User: The target is a DUF3848 domain-containing protein from Clostridia.

Target sequence: MEETIRKELYEKLENELASYKKELESLTAKEIIDKSYETVIKEEVIYLFYPESKEFDLDELKSLKNEKNSLDTLYQGWMDCDMNICELVEDSARDTVEDLARDFKEKQVKKKDKER

Starting minibinder: NSEASKLALQILEEAIEMLKPIRDKFLSASRDDDDDDDDSRRKRLDVAVLIKAAADGVPEILRQILEEQQ

Structure prediction before any mutation:
Amino acid sequence: MEETIRKELYEKLENELASYKKELESLTAKEIIDKSYETVIKEEVIYLFYPESKEFDLDELKSLKNEKNSLDTLYQGWMDCDMNICELVEDSARDTVEDLARDFKEKQVKKKDKER
Amino acid sequence: NSEASKLALQILEEAIEMLKPIRDKFLSASRDDDDDDDDSRRKRLDVAVLIKAAADGVPEILRQILEEQQ
Repeated sequence: MEETIRKELYEKLENELASYKKELESLTAKEIIDKSYETVIKEEVIYLFYPESKEFDLDELKSLKNEKNSLDTLYQGWMDCDMNICELVEDSARDTVEDLARDFKEKQVKKKDKER
Repeated sequence: NSEASKLALQILEEAIEMLKPIRDKFLSASRDDDDDDDDSRRKRLDVAVLIKAAADGVPEILRQILEEQQ
């Protein structure tokens, strides 16, 4: 059941990406440049939903799968939170740096304990 | 649809293809394991940084290449 939902969602996202990329073929060079950001985001974001991924729980995946265009929903979420995406990236980076600093201090403490 | 449109799409596809081995390596490493909160957080940061850098940079690369073809 869960494995089937994960596979179906990923296949849906792949199909939506393929359709989006097909539409690019009819655009002008300027339009392609203007959409290149969106294209990169869409290409990269679907890998969070690889069937083997455990990033999201089943209820979240079912909700996304029920969207008319799941890939557009993901992209609009990225764009709607552009300022919030900056904040989320900043918060994630801050958490990561704090964890790295804590881990470094813990290694230094352990090193001193061993020398004693 | 002009020659410029075809070139822009080709360059965009090539740029995305260049990112593919990095994604495949990252996804392979994720499957190795359960280790955990620290490793998962670093991988999410790495992916977010890569996505943002690529998405921000590709439009300007396309613009520059298309200007050079004129």

All structures here are predicted, and every change in binding is a computational model's assessment of them.

In the first round, what does p.Ser5Ala/p.Asp38Arg do to the binder?

Reply: Predicted affinity is essentially unchanged, so the starting design remains the reference. Binder Ser5 hydrogen-bonds to the backbone of target Leu27 and Ala29, while alanine, lacking a hydroxyl, rests against target Thr28. Those bonds appear dispensable. Binder position 38 has no lasting contact with either charge.

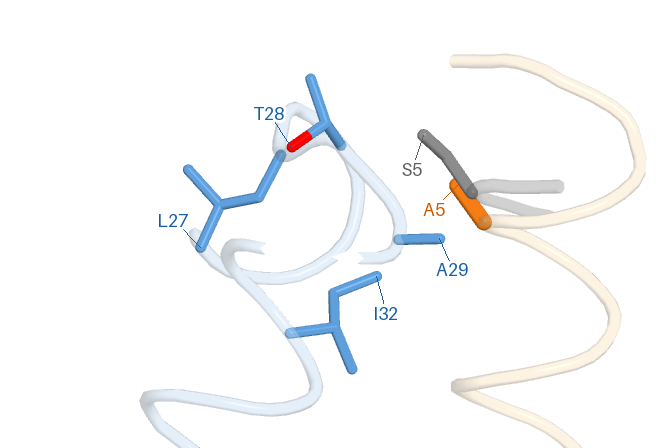
Close-up of p.Ser5Ala near target Leu27, Thr28, Ala29 and Ile32, with the old side chain gray, the new one orange and target residues blue. Here and below, any dashes link polar atoms that lie close in one sampled model; the text goes by what most predictions agree on, which may be fewer bonds.

User: What about p.Leu45Ile/p.Val58Ala?

Reply: This comes out behind in the prediction. In the binder's second helix, Ile45 gains contact with target Leu88, but shortening position 58 exchanges target Val40 for Ser36. Losing that hydrophobic pairing may be the cost.

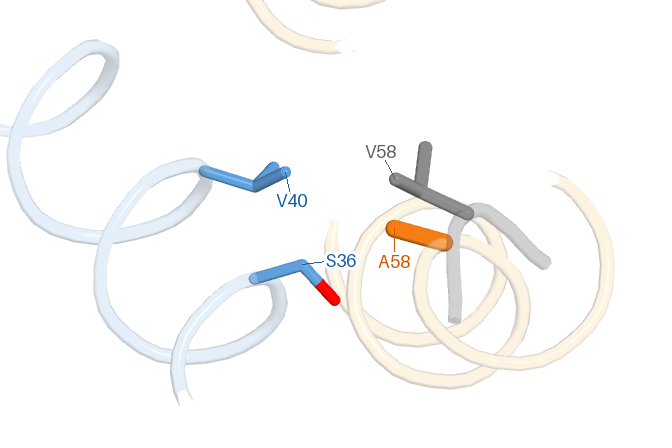
The p.Val58Ala site beside target Ser36 and Val40.

User: And p.Leu12Ser/p.Arg23His?

Reply: The variant is far less likely to bind, by the model, and has no reliable pose. In the binder's first helix, Leu12 covers target Ser36 and Thr39, while Arg23 lies against target Tyr47 and forms a salt bridge with Glu44. Serine offers little hydrophobic surface, and histidine is shorter and mostly neutral, so either could be responsible.

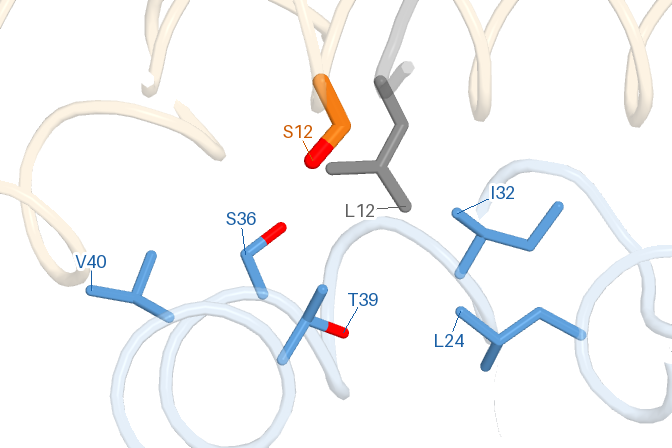
Close-up of p.Leu12Ser among target Leu24, Ile32, Ser36, Thr39 and Val40.

User: How does p.Arg31Glu/p.Arg41Lys fare?

Reply: It comes out level in the prediction, and the reference stays. Reversing the charge at binder position 31 removes a salt bridge to target Glu52, and Lys41 loses arginine's faint contact with target Asp95. Both interactions seem peripheral.

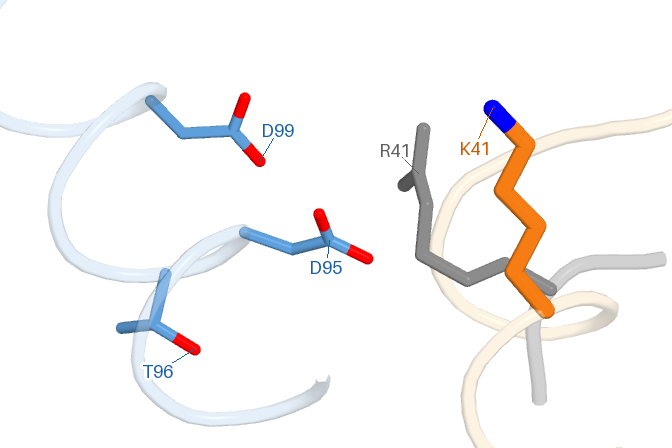
The p.Arg41Lys site with target Asp95, Thr96 and Asp99.

User: What happens with p.Pro21Arg/p.Arg44Lys?

Reply: Predicted affinity increases, making this the new reference. Binder Arg44 only grazes target Glu55, whereas Lys44 forms a salt bridge with it. Binder position 21 makes no persistent contact either way, but removing proline may regularize the first helix. Nearby, binder Ile16 gains target Thr39 and Val40, and binder Lys20 settles against target Glu43, although binder Ser5 loses its backbone bonds. Either replacement could supply the benefit.

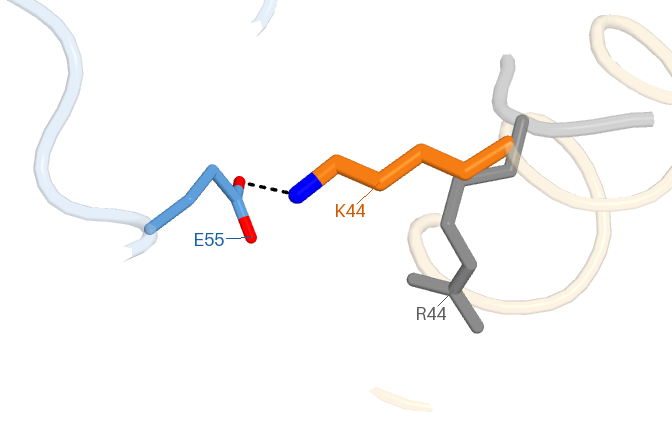
Close-up of p.Arg44Lys and target Glu55.

User: With those carried forward, what does p.Leu45Glu/p.Val58Ala do?

Reply: The modelled interaction gets weaker. Binder Glu45 places a charge against hydrophobic target Leu88, and Ala58 again trades target Val40 for Ser36. Binder Ile51 and Lys52 also lose target Trp78. Two setbacks sharing Ala58 suggest that valine's bulk matters, though neither isolates it.

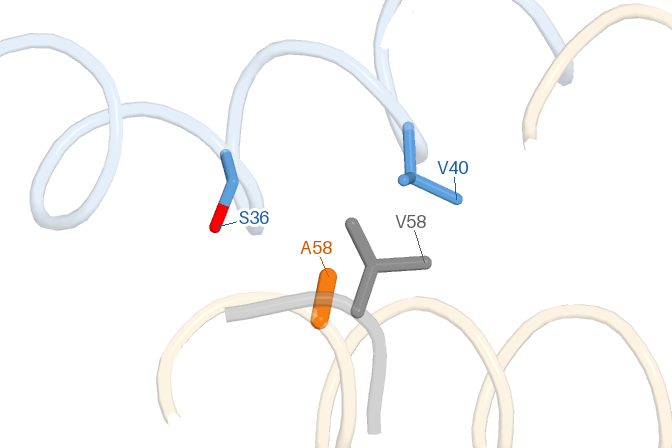
The p.Val58Ala replacement with target Ser36 and Val40.

User: What about p.Ala48Met/p.Ile51Lys?

Reply: It comes out far behind in the prediction. Binder Ile51 sits against target Glu44 and Trp78; lysine forms a salt bridge with the glutamate but leaves the tryptophan. Binder Met48 merely brushes target Ile85, where alanine brushes Trp78. The new charge pair probably cannot repay the lost packing.

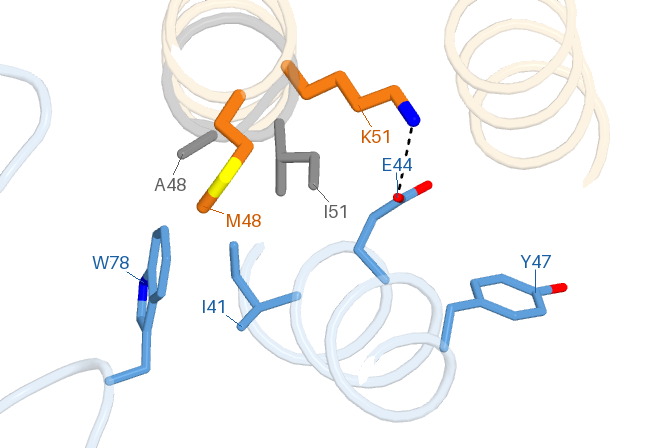
Close-up of p.Ile51Lys and p.Ala48Met with target Ile41, Glu44, Tyr47 and Trp78.

User: And p.Ser5Gln/p.Ala55Gly?

Reply: Predicted affinity decreases sharply. Binder Gln5 moves from target Thr28 to Ile32 and hydrogen-bonds to the backbone of Glu25 and Leu27. Binder Ala55 nestles among target Tyr37, Val40 and Ile41, while glycine only skims the first two. Glycine is the likelier cause, since it removes a well-placed methyl group and tends to loosen helices.

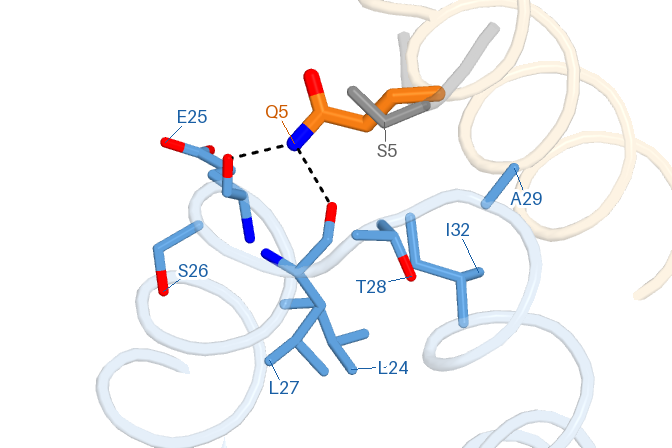
The p.Ser5Gln site with target Leu24 through Ala29 and Ile32.

User: How does p.Asp46Ala/p.Ala55Leu do?

Reply: By the model, it is much less likely to bind, and no dependable pose emerges. Binder Asp46 has no regular target partner, which points toward position 55. Leucine may be too large for the space alanine fills among target Tyr37, Val40 and Ile41.

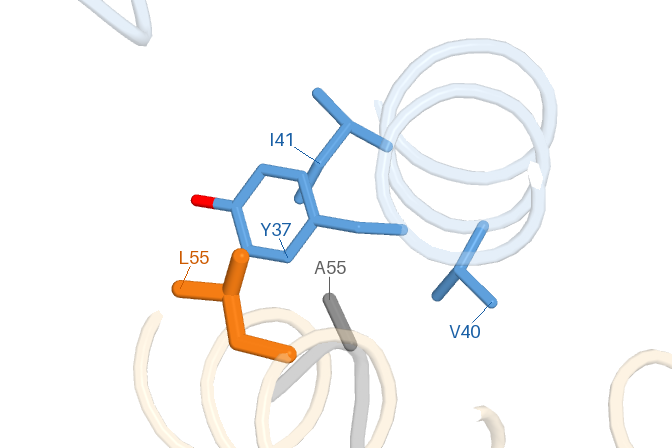
The p.Ala55Leu variant laid onto the reference pose, near target Tyr37, Val40 and Ile41.

User: What does p.Leu27Lys/p.Lys44Phe give?

Reply: The modelled interaction gets much weaker. Binder position 27 loses its contact with target Tyr47, and Phe44 abandons the salt bridge to target Glu55 for Leu48 and Val89. Binder Val47 and Ile51 also leave target Tyr47 and Trp78, respectively. The new hydrophobic contacts apparently fail to offset these losses.

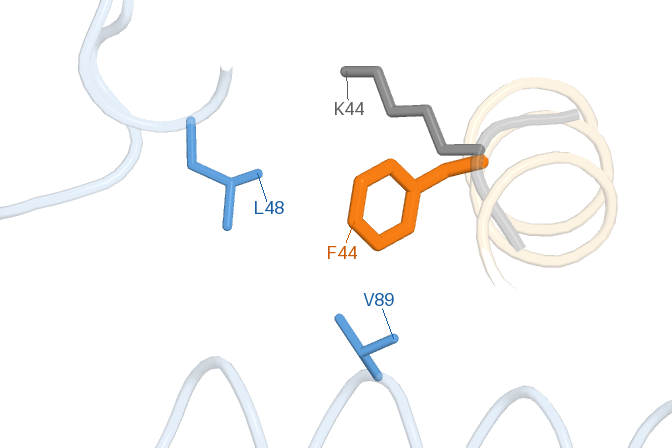
Close-up of p.Lys44Phe with target Leu48 and Val89, the old binder laid onto the new pose.

User: And p.Leu9Asp/p.Asp56Asn?

Reply: This falls far behind in the prediction, with no trustworthy pose. Binder Leu9 lies against target Leu24, Glu25 and Ile32, so aspartate would bring a negative charge to a largely hydrophobic patch beside another acid. That seems more disruptive than neutralizing binder Asp56, which hardly reaches target Tyr37.

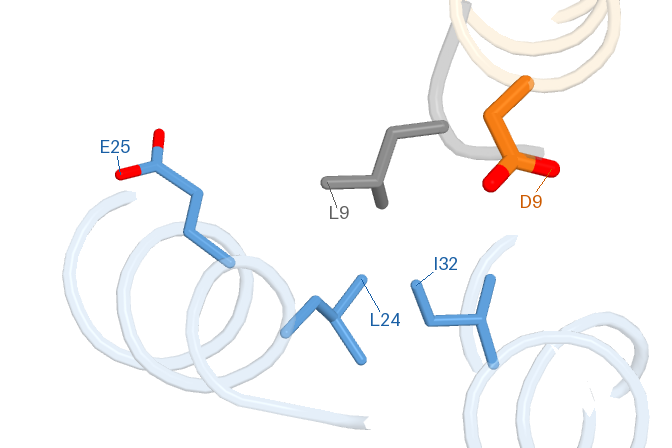
The p.Leu9Asp variant overlaid on the reference pose, with target Leu24, Glu25 and Ile32.

User: What about p.Leu19Asn/p.Ile51Arg?

Reply: There is a large decrease in predicted affinity. Binder Leu19 rests on target Glu44, whereas the polar asparagine only grazes it and Val40. Binder Arg51 keeps target Glu44 and Trp78, so lost tryptophan contact cannot explain both this result and the lysine one. A long, charged side chain may simply fit poorly at 51, though Asn19 could contribute.

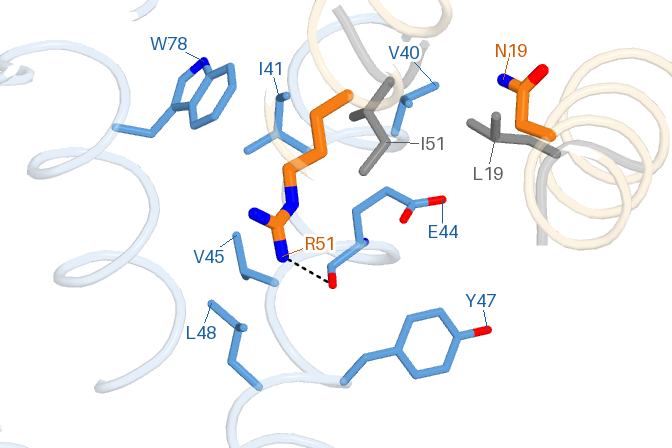
Close-up of p.Ile51Arg and p.Leu19Asn with target Val40, Ile41, Glu44, Val45, Tyr47, Leu48 and Trp78.

User: How does p.Ala55Trp/p.Leu62Lys fare?

Reply: The model finds it far less likely to bind and cannot place it with confidence. Tryptophan probably overfills the space at binder position 55, while lysine at 62 replaces a hydrophobic partner for target Ile33 with a charged one. Either might suffice.

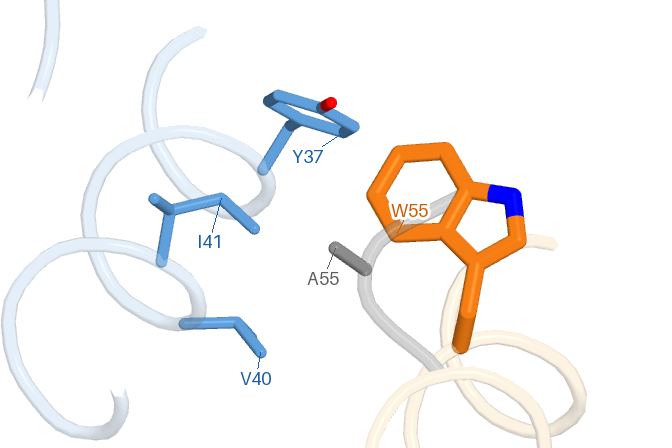
The p.Ala55Trp variant laid onto the reference pose, beside target Tyr37, Val40 and Ile41.

User: And p.Leu9Glu/p.Leu62Phe?

Reply: Predicted affinity decreases steeply, and the pose is uncertain. As with aspartate, an acid at binder position 9 probably suits the patch around target Leu24 and Ile32 poorly. Binder Phe62 stays hydrophobic but might crowd target Ile33; its separate effect is unknown.

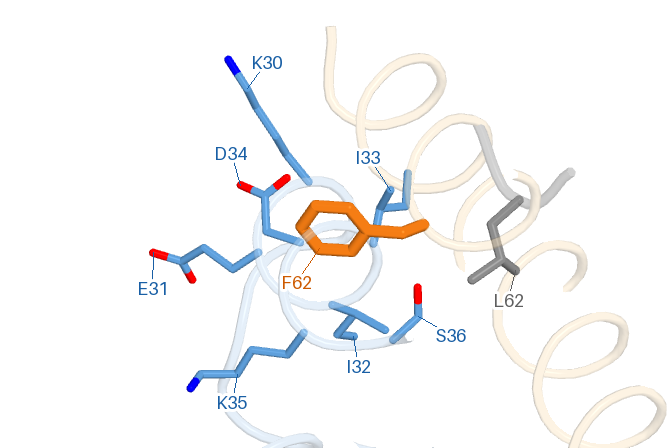
The p.Leu62Phe variant overlaid on the reference pose, with target Lys30 through Ser36.

User: What happens with p.Lys20His/p.Asp56Ile?

Reply: The pair comes out behind in the prediction. Binder His20 hydrogen-bonds to target Glu44 and Tyr47 but gives up lysine's salt bridge to Glu43. Binder Ile56 makes fuller contact with target Tyr37. The pose shifts, however, and binder Leu27 and Val47 both lose target Tyr47, which may outweigh the gains.

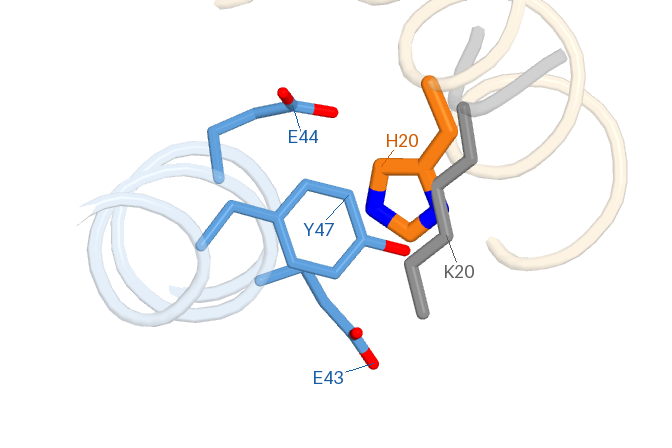
Close-up of p.Lys20His with target Glu43, Glu44 and Tyr47.

User: What about p.Leu12Met/p.Arg23Thr?

Reply: The modelled interaction weakens greatly. Binder Met12 keeps leucine's contacts with target Ser36 and Thr39. Binder Thr23, though, substitutes a hydrogen bond for the salt bridge to target Glu44 and no longer reaches Tyr47. Together with the histidine variant, this suggests that arginine's length and charge matter.

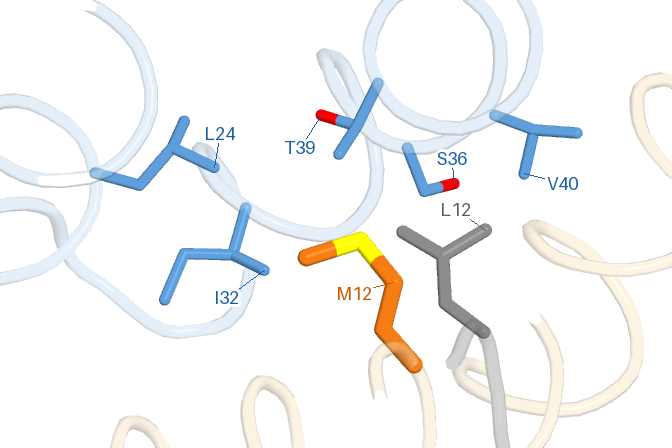
The p.Leu12Met site among target Leu24, Ile32, Ser36, Thr39 and Val40.

User: And p.Asp34Gly/p.Val49Ile?

Reply: Predicted affinity holds about steady, so neither is kept. Binder position 34 lies in the loop and 49 in the second helix, and neither touches the target consistently before or after, which may explain the tolerance.

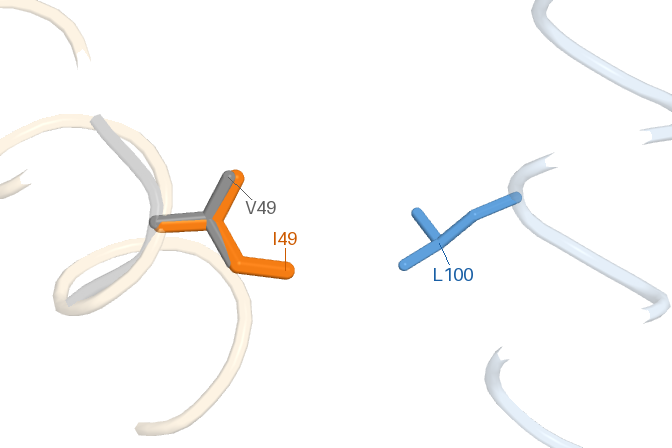
Close-up of p.Val49Ile with target Leu100, the old binder laid onto the new pose.

User: What does p.Ile51Thr/p.Leu62Ile do?

Reply: It comes out ahead in the prediction and becomes the reference. Binder Thr51 retains target Glu44 and Trp78, and Ile62 retains target Ile33. Elsewhere, binder Lys44 adds packing against target Glu55, while binder Leu66 leaves Ile33. These contacts do little to explain the gain. Threonine is branched like isoleucine, but smaller and polar, so it may suit a site between an acid and an aromatic ring; the credit could equally belong to Ile62.

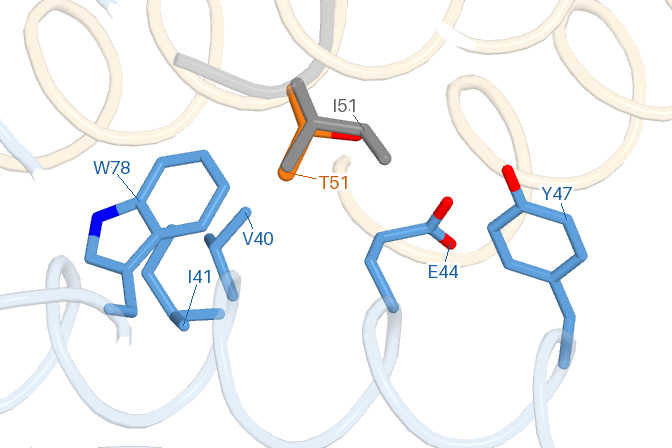
Close-up of p.Ile51Thr with target Val40, Ile41, Glu44, Tyr47 and Trp78.

User: Which design is best overall, and what does this target want from a binder?

Reply: The best carries p.Pro21Arg/p.Arg44Lys/p.Ile51Thr/p.Leu62Ile. It comes out far ahead of the start in the prediction, with a confidently modelled interface.

Final sequence: NSEASKLALQILEEAIEMLKRIRDKFLSASRDDDDDDDDSRRKKLDVAVLTKAAADGVPEIIRQILEEQQ

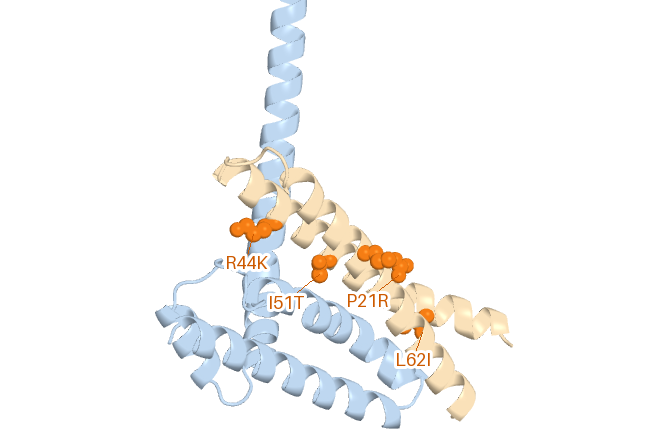
The whole final complex, with the target pale blue, the binder pale orange and side chains that differ from the start as orange spheres.

Since the replacements come in pairs, preferences at single positions are inferences. Along the binder's first helix, the predictions favor hydrophobic side chains: Leu9 against target Leu24 and Ile32, Leu12 against Ser36 and Thr39, Ile16 against Thr39 and Val40, Leu19 against Glu44, and Leu27 against Tyr47. They also favor long, positive side chains at binder Lys20, Arg23 and Lys44, paired with target Glu43, Glu44 and Glu55, respectively.

On the binder's second helix, size appears decisive. The predictions favor alanine at 55 among target Tyr37, Val40 and Ile41, valine at 58 against Val40, a compact, uncharged residue such as threonine at 51 beside Trp78, and an aliphatic one such as isoleucine at 62 against Ile33.

They disfavor acids at binder position 9, long positive residues at 51, glycine or bulky residues at 55, and shortening 23 or 58. Extra hydrogen bonds or salt bridges are not expected to help when they come at the expense of the packing around target Val40, Tyr47 and Trp78.